# Fitting a nanobody to a bacterial thioesterase

This site on a bacterial thioesterase poses a problem of mixed chemistry. Its strands and helices present aliphatic and aromatic side chains, and beside them lie polar loops and charged groups. A binder has to cover the greasy surface without leaving polar atoms buried and unpaired.

The target sequence is: MFDDAAYHMLYSVFGWTGSSDNENRIAWADVQHTIDYKAEVSAGDILEIEAKLTKIGNKSITIYYEMKNIGNNEVAATLQVISVLFDLQTRESVVISEDLKDLASKHFR

The starting nanobody is: QVQLVESGGGLVQPGRSLRLSCAASGYTLRGSLVAWYRQAPGKQRELVASILMNFNPNYADSVKGRFTISRDNGKNTVYLQMNSLKPEDTAVYYCNVSDISYWGQGTQVTVSS

In silico complex, binder last:
């Protein structure tokens, strides 16, 4: 219950849904979410989202999100997402090509 | 069926600007790793810029500060704004959806005085 509420908050604020609204055959699909709720957020607070690509695996990437409350500069929540490149027709994961790994790694910031 | 259509190329004088578009059909670009590459005659294709989700865009050193990649998810389109064009920017520019290794046909950019 608590994790569901935190997930919905982060999902709404970050706008990250994985490929749920995509019609693509090959798409990124979330396979794991880990939410860490750090501080309460009140109505009217303004939140800033930062994202970091922290790992590139053979079939997966790991993205770390940090949500900050601008008013007090405190981390309100964190979200780690593991996503796989997935063939939605065959329902199997796809190996991330070396070109894709190289290009994605340039977004480590 | 996936289609990528590049447009916006042409012949321009040095110092001018062009905006390239990569419009997709049959594939949704939201959440994809989309890149612009260019290839001059007799040279290898090189990465110009890429855009992935909420991350900062990546640029080749030769175009930083002059080119801007952006995405309009409502139009399923990725753009390359090319300012302060130089003769060495002359090339065929290709849009690439790296998730599926799919390439457009390219659009010619020629910068000549």
């Amino acid at each position: 219950m608590f994790d569901d509420a935190a997930y919905h908050m982060l999902y709404s604020v970050f706008g990250w849904t994985g490929s749920s609204d995509n019609e693509n055959r090959i798409a990124w699909a979330d396979v794991q979410h880990t939410i860490d709720y750090k501080a309460e957020v009140s109505a009217g607070d303004i939140l800033e989202i930062e994202a970091k690509l922290t790992k590139i695996g053979n079939k997966s990437i790991t993205i770390y999100y940090e949500m900050k409350n601008i008013g007090n500069n405190e981390v309100a929540a964190t979200l780690q997402v593991i996503s796989v490149l997935f063939d939605l027709q065959t329902r199997e994961s796809v190996v991330i090509s070396e070109d894709l790994k190289d290009l994605a790694s340039k977004h480590f910031r | 069926q996936v289609q990528l259509v590049e447009s916006g190329g042409g012949l321009v004088q040095p110092g001018r600007s062009l905006r390239l578009s990569c419009a997709a059909s049959g594939y949704t670009l939201r959440g994809s790793l989309v890149a612009w590459y260019r290839q001059a005659p007799g040279k290898q294709r090189e990465l110009v810029a890429s855009i992935l989700m909420n991350f900062n865009p990546n640029y080749a050193d030769s175009v930083k500060g002059r080119f801007t990649i952006s995405r309009d998810n409502g139009k399923n389109t990725v753009y390359l704004q090319m300012n302060s064009l130089k003769p060495e920017d002359t090339a065929v520019y290709y849009c690439n959806v790296s998730d599926i290794s799919y390439w457009g046909q390219g659009t010619q950019v020629t910068v000549s005085s």

Every structure and outcome here is a computer prediction, not a measurement. Residues are numbered sequentially along each chain, without an antibody scheme. Each design is built on the best so far, which we call the baseline, and every substitution is in the nanobody.

## L52S and M53Y

We begin in CDR2 with L52S and M53Y, and predicted binding is reduced. In the baseline, L52 rests against the target's H107, and M53 against its I63. The variant cannot be placed reliably, so we cannot tell whether the small serine or the bulky tyrosine is responsible. We keep the starting design.

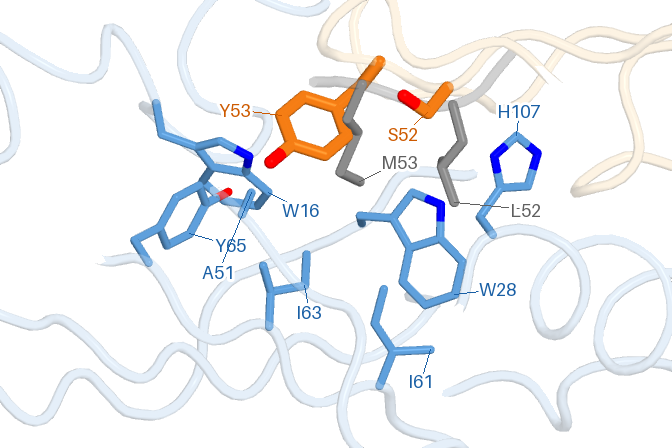
L52S and M53Y overlaid on the earlier pose near target W28, I63 and H107, with old side chains gray, new ones orange and target residues blue. Each close-up shows one of several predicted models, with close polar atoms joined by dashes; the text follows the consensus of the predictions, so the two can differ.

## M53F and N58Y

With M53F and N58Y, both in CDR2, predicted binding is improved. Methionine reaches only the target's I63, whereas phenylalanine spans its W28, I61 and I63. Y58 keeps the asparagine's contact with target K106. A flat nonpolar ring plausibly suits those hydrophobic strands, though either substitution could contribute. Both enter the baseline.

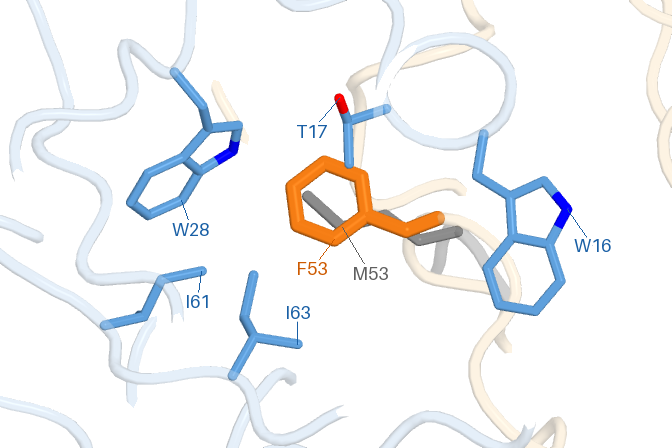
M53F beside target W28, I61 and I63.

## Y27A

Trimming CDR1 with Y27A reduces predicted binding. The tyrosine lies against target N24 and hydrogen-bonds to the backbone of target I26. The variant's position is uncertain, but a methyl group offers neither that reach nor a hydroxyl. Y27 stays.

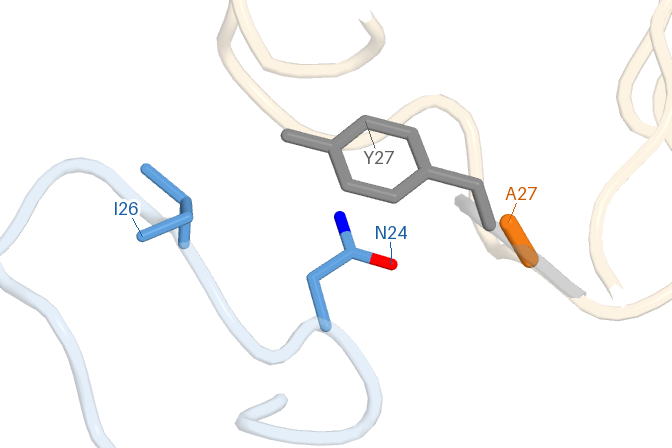
Y27A overlaid on the earlier pose, with target N24 and I26.

## S50F and L52F

Now we add two rings to CDR2, S50F and L52F, and predicted binding is sharply reduced. In the baseline, S50 touches target L103 and hydrogen-bonds to target H107, which the binder's L52 also meets. No dependable pose emerges. Crowding is possible, but this pair alone cannot tell us which ring matters.

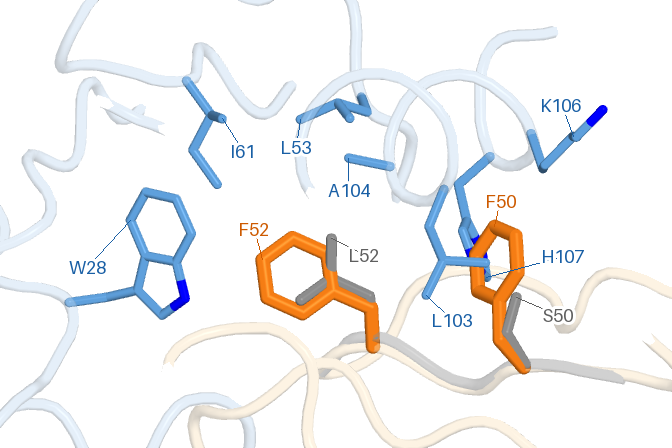
S50F and L52F overlaid on the earlier pose, near target L103, A104 and H107.

## S50R and F55M

Pairing S50R with F55M in CDR2 greatly reduces predicted binding. F55 normally covers the target's A51, K52, L53 and I63. Flexible methionine may cover that patch less well, and arginine would bring a long, charged chain beside target L103. Without a settled pose, both remain guesses.

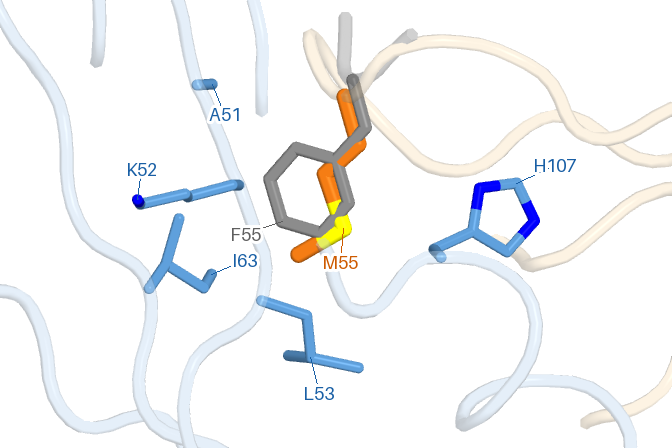
F55M overlaid on the earlier pose, among target A51, K52, L53 and I63.

## S32D

After S32D in CDR1, predicted binding is strongly reduced. The serine only grazes target N24, and the variant has no clear placement, so contacts do not explain the size of the loss. Perhaps a carboxylate is costly to shield from water here.

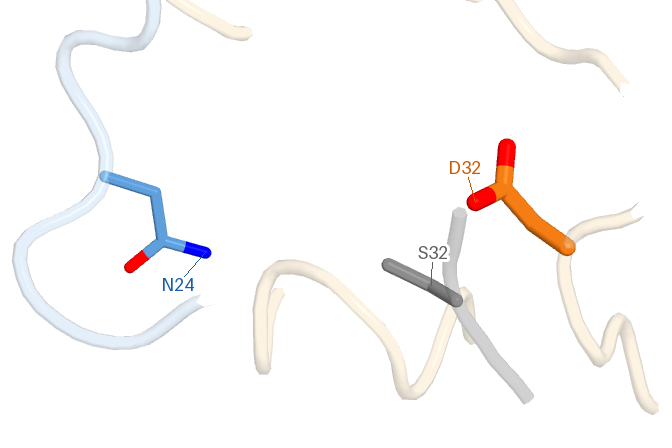
S32D next to target N24.

## L52F

On its own, L52F improves predicted binding and is carried forward. Leucine meets only target H107, while the ring also reaches the target's W28, I61 and A104, bridging strands and helix. That apparently outweighs the loss of packing between binder R30 and target G18. It also points to S50F as the trouble in the earlier pair.

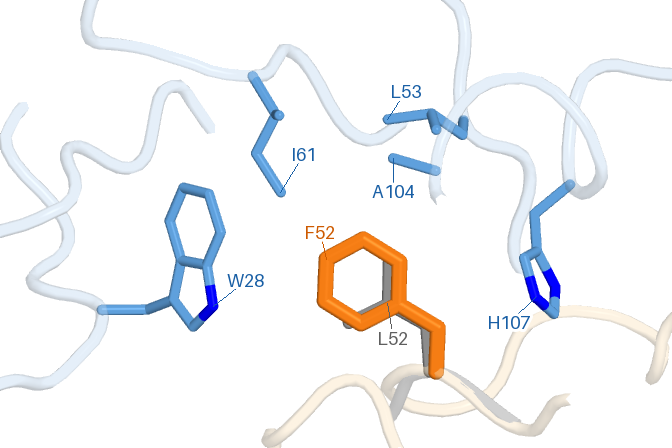
L52F among target W28, I61, A104 and H107.

## T28I

T28I in CDR1 leaves predicted binding essentially unchanged. Both residues hydrogen-bond to target N24 through their own backbone, which may be why the side chain matters little in this pose. The baseline keeps threonine.

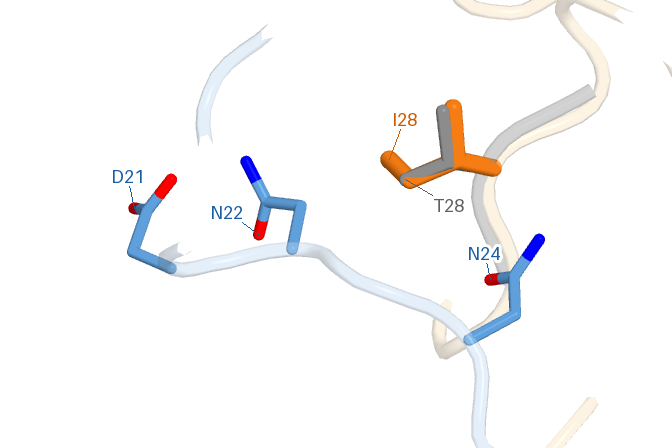
T28I near target D21, N22 and N24.

## G31N

Predicted binding is improved by G31N, also in CDR1. Glycine and asparagine each just brush target W28, so the contacts offer no explanation. Replacing glycine might restrict the loop's flexibility. N31 joins the baseline.

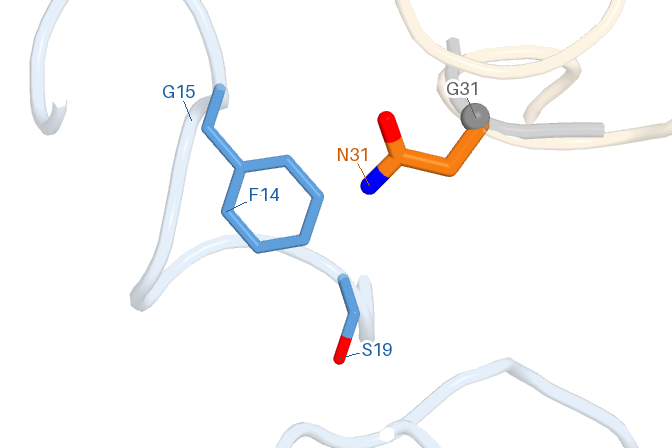
G31N with target F14, G15 and S19.

## F52V and N54A

When we shrink two CDR2 residues with F52V and N54A, predicted binding is greatly reduced. Valine keeps target H107 but gives up the ring's contacts with target W28, I61 and A104. Alanine loses only a faint touch on target Y65. New contacts elsewhere, including binder L33 with target W28, do not compensate. The missing ring is the likelier cause, though it is not isolated.

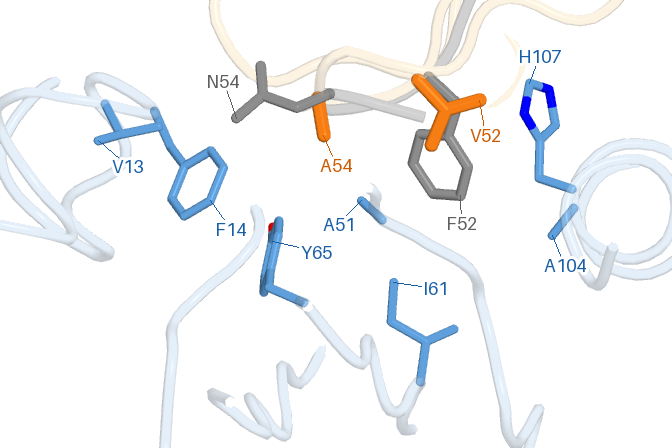
F52V and N54A near target I61, Y65, A104 and H107.

## N56S

N56S in CDR2 sharply reduces predicted binding, and the complex becomes uncertain. N56 bonds to target H107 through its backbone, which serine also has, so that contact leaves the result unexplained. Asparagine may help shape the loop.

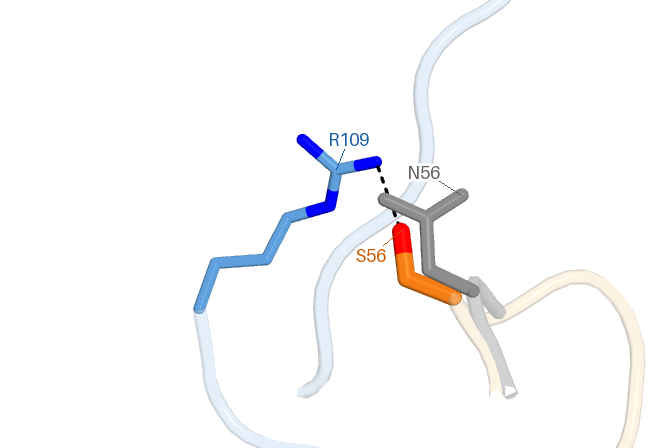
N56S beside target R109.

## R30S and N56P

Combine R30S in CDR1 with N56P in CDR2, and predicted binding is heavily reduced. R30 forms a salt bridge with target D21 and a hydrogen bond to the backbone of target G18. Serine lacks that charge and reach, while proline removes a backbone NH and constrains the loop. Either could explain why no reliable pose appears.

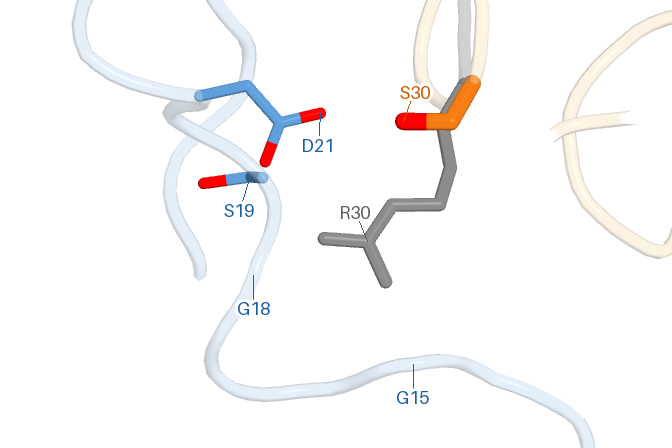
R30S overlaid on the earlier pose, near target G18 and D21.

## S50L and S98R

S50L in CDR2 with S98R in CDR3 leaves predicted binding much reduced and the placement unresolved. Leucine cannot make the serine's hydrogen bond to target H107. S98 sits at the edge of target L100 and L103, where a large cation may fit poorly. This design cannot separate the two effects.

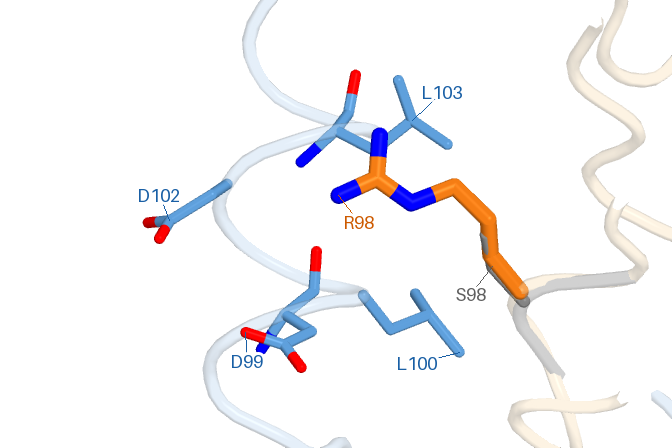
S98R overlaid on the earlier pose, beside target D99, L100, D102 and L103.

## R30I and D99Y

Predicted binding is strongly reduced with R30I in CDR1 and D99Y in CDR3. Isoleucine loses the arginine's links to target G18 and D21 and finds no lasting partner. Tyrosine trades a hydrogen bond to target W28 for packing against target I26 and L85, and binder Y27 loses its bond to that I26. The added nonpolar contact seems a poor exchange for these polar links.

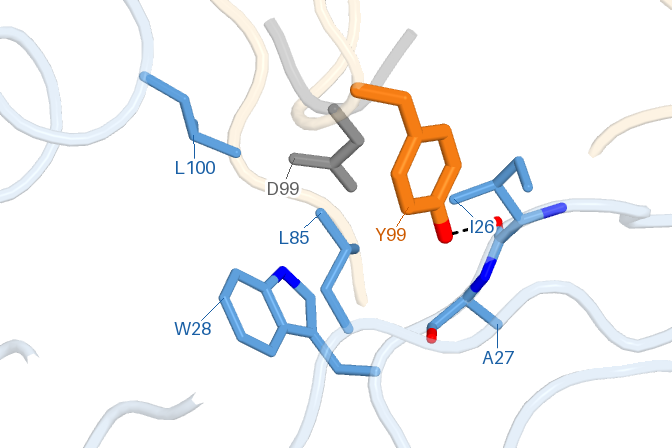
Binder D99Y among target I26, W28 and L85.

## Y27T

Back in CDR1, Y27T greatly reduces predicted binding and yields no trustworthy pose. Threonine has a hydroxyl, but is probably too short to reproduce the tyrosine's contacts with target N24 and I26.

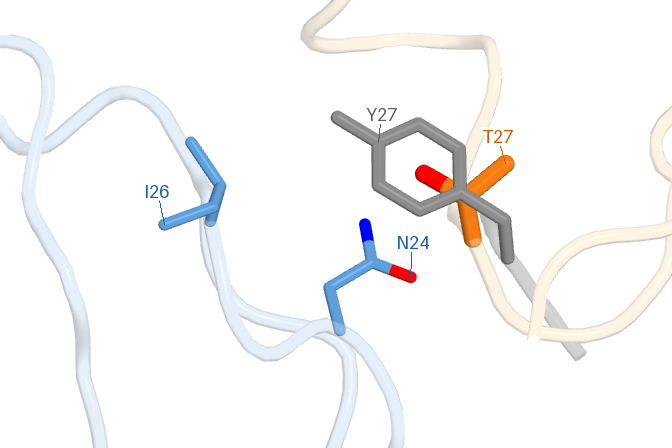
Y27T overlaid on the earlier pose, with target N24 and I26.

## Y27Q and F55W

With Y27Q in CDR1 and F55W in CDR2, predicted binding is sharply reduced. Glutamine removes the ring lying on target N24, and tryptophan may be too large for the patch around target L53 and I63. The variant's pose is too doubtful to decide between them.

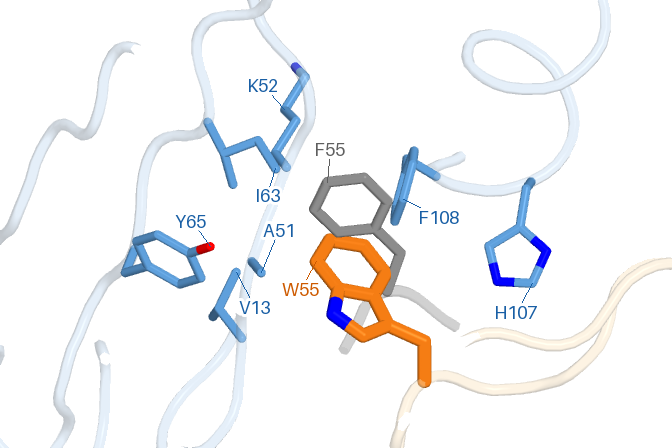
F55W near target A51, K52, I63 and H107.

## T28I and S50L

Together, T28I in CDR1 and S50L in CDR2 improve predicted binding, and both are kept. The nanobody shifts. Residue 28 leaves target D21 and N24, pairs backbone to backbone with target I26 and leans on target A27. L50 exchanges the serine's hydrogen bond for nonpolar contact with the target's L103, H107 and F108.

Other binder residues follow. Y27 gives up target N24 and its hydrogen bond, and lies against target I26. N31 settles on target W28, L33 gains target F108, and framework L47 leaves target L103. T28I alone is neutral on an earlier baseline and S50L is untested alone, so we credit the pair.

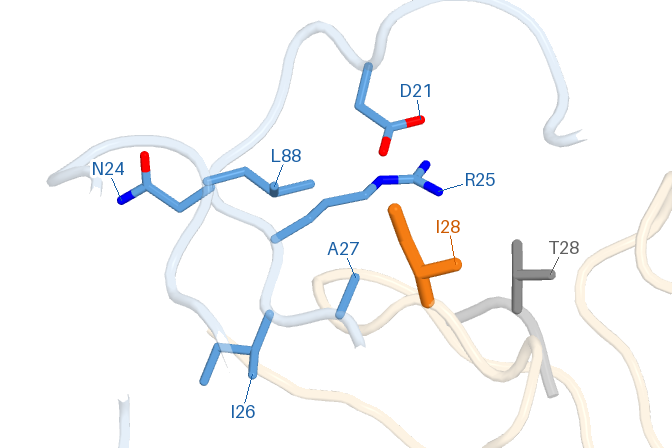
T28I with target D21, N24, I26 and A27.

## Y27D and F53D

Introducing two acids, Y27D in CDR1 and F53D in CDR2, greatly reduces predicted binding. In the baseline, Y27 covers target I26, and F53 covers target W28, I61, I63 and S83. No convincing complex forms, plausibly because short, charged side chains are poor partners for these largely hydrophobic surfaces.

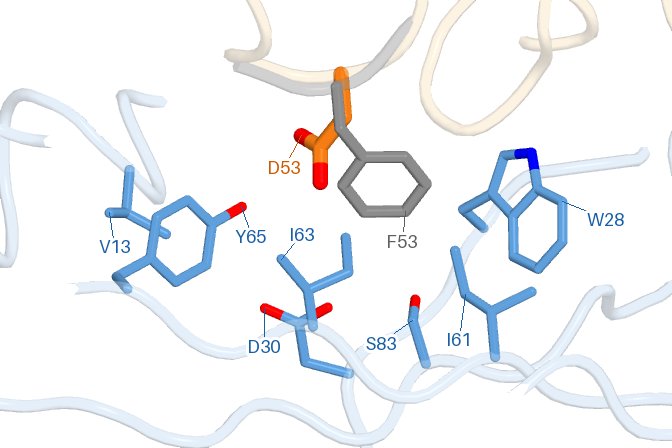
F53D overlaid on the earlier pose, among target W28, I61, I63 and S83.

## Y58L and D99Y

For Y58L in CDR2 with D99Y in CDR3, predicted binding is strongly reduced. The baseline's Y58 now rests on target H107. Its D99 hydrogen-bonds to target W28, touches target L100 and pairs with the backbone of target S97. The variant cannot be positioned with confidence. Both designs containing D99Y fare badly, but neither isolates it.

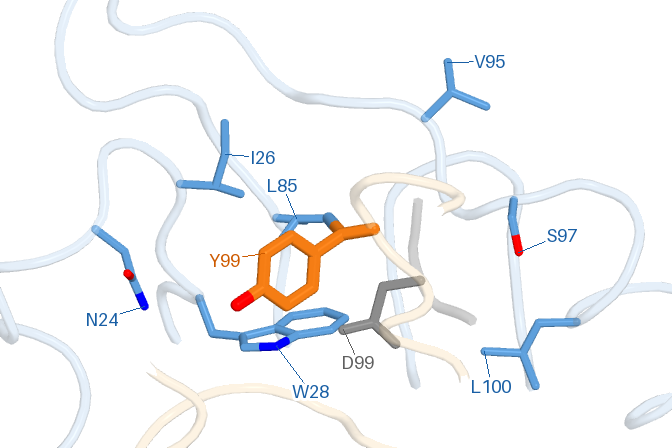
Binder D99Y near target W28, S97 and L100.

## The design with T28I, G31N, S50L, L52F, M53F and N58Y

These six substitutions make up the best design. Its predicted binding is greatly improved over the start, and its interface is modelled with confidence.

Its sequence is: QVQLVESGGGLVQPGRSLRLSCAASGYILRNSLVAWYRQAPGKQRELVALIFFNFNPYYADSVKGRFTISRDNGKNTVYLQMNSLKPEDTAVYYCNVSDISYWGQGTQVTVSS

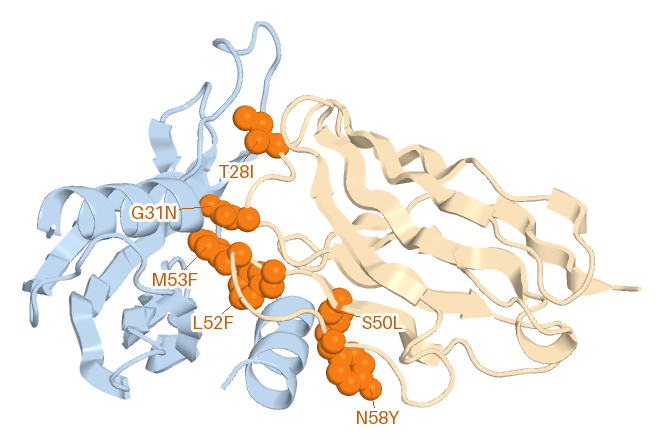
The whole final complex, with the target pale blue, the binder pale orange and side chains that differ from the start as orange spheres.

So what does this target want? The predictions favor a hydrophobic CDR2, with phenylalanines at 52, 53 and 55 covering the target's W28, L53, I61, I63 and F108. Binder L33, L47, L50 and Y58 line the target helix around L103 and H107. At binder position 50, leucine fits when paired with I28, while designs with phenylalanine or arginine fare poorly.

Around that core, they favor tyrosine at binder position 27, asparagine at 31 and 56, and backbone pairing from I28, S98 and D99, whose aspartate also bonds to target W28. They argue against shrinking the aromatic residues or putting an acid at binder position 32. On the weaker evidence of paired substitutions, they also discourage new charges beside the hydrophobic patch and tyrosine at binder position 99.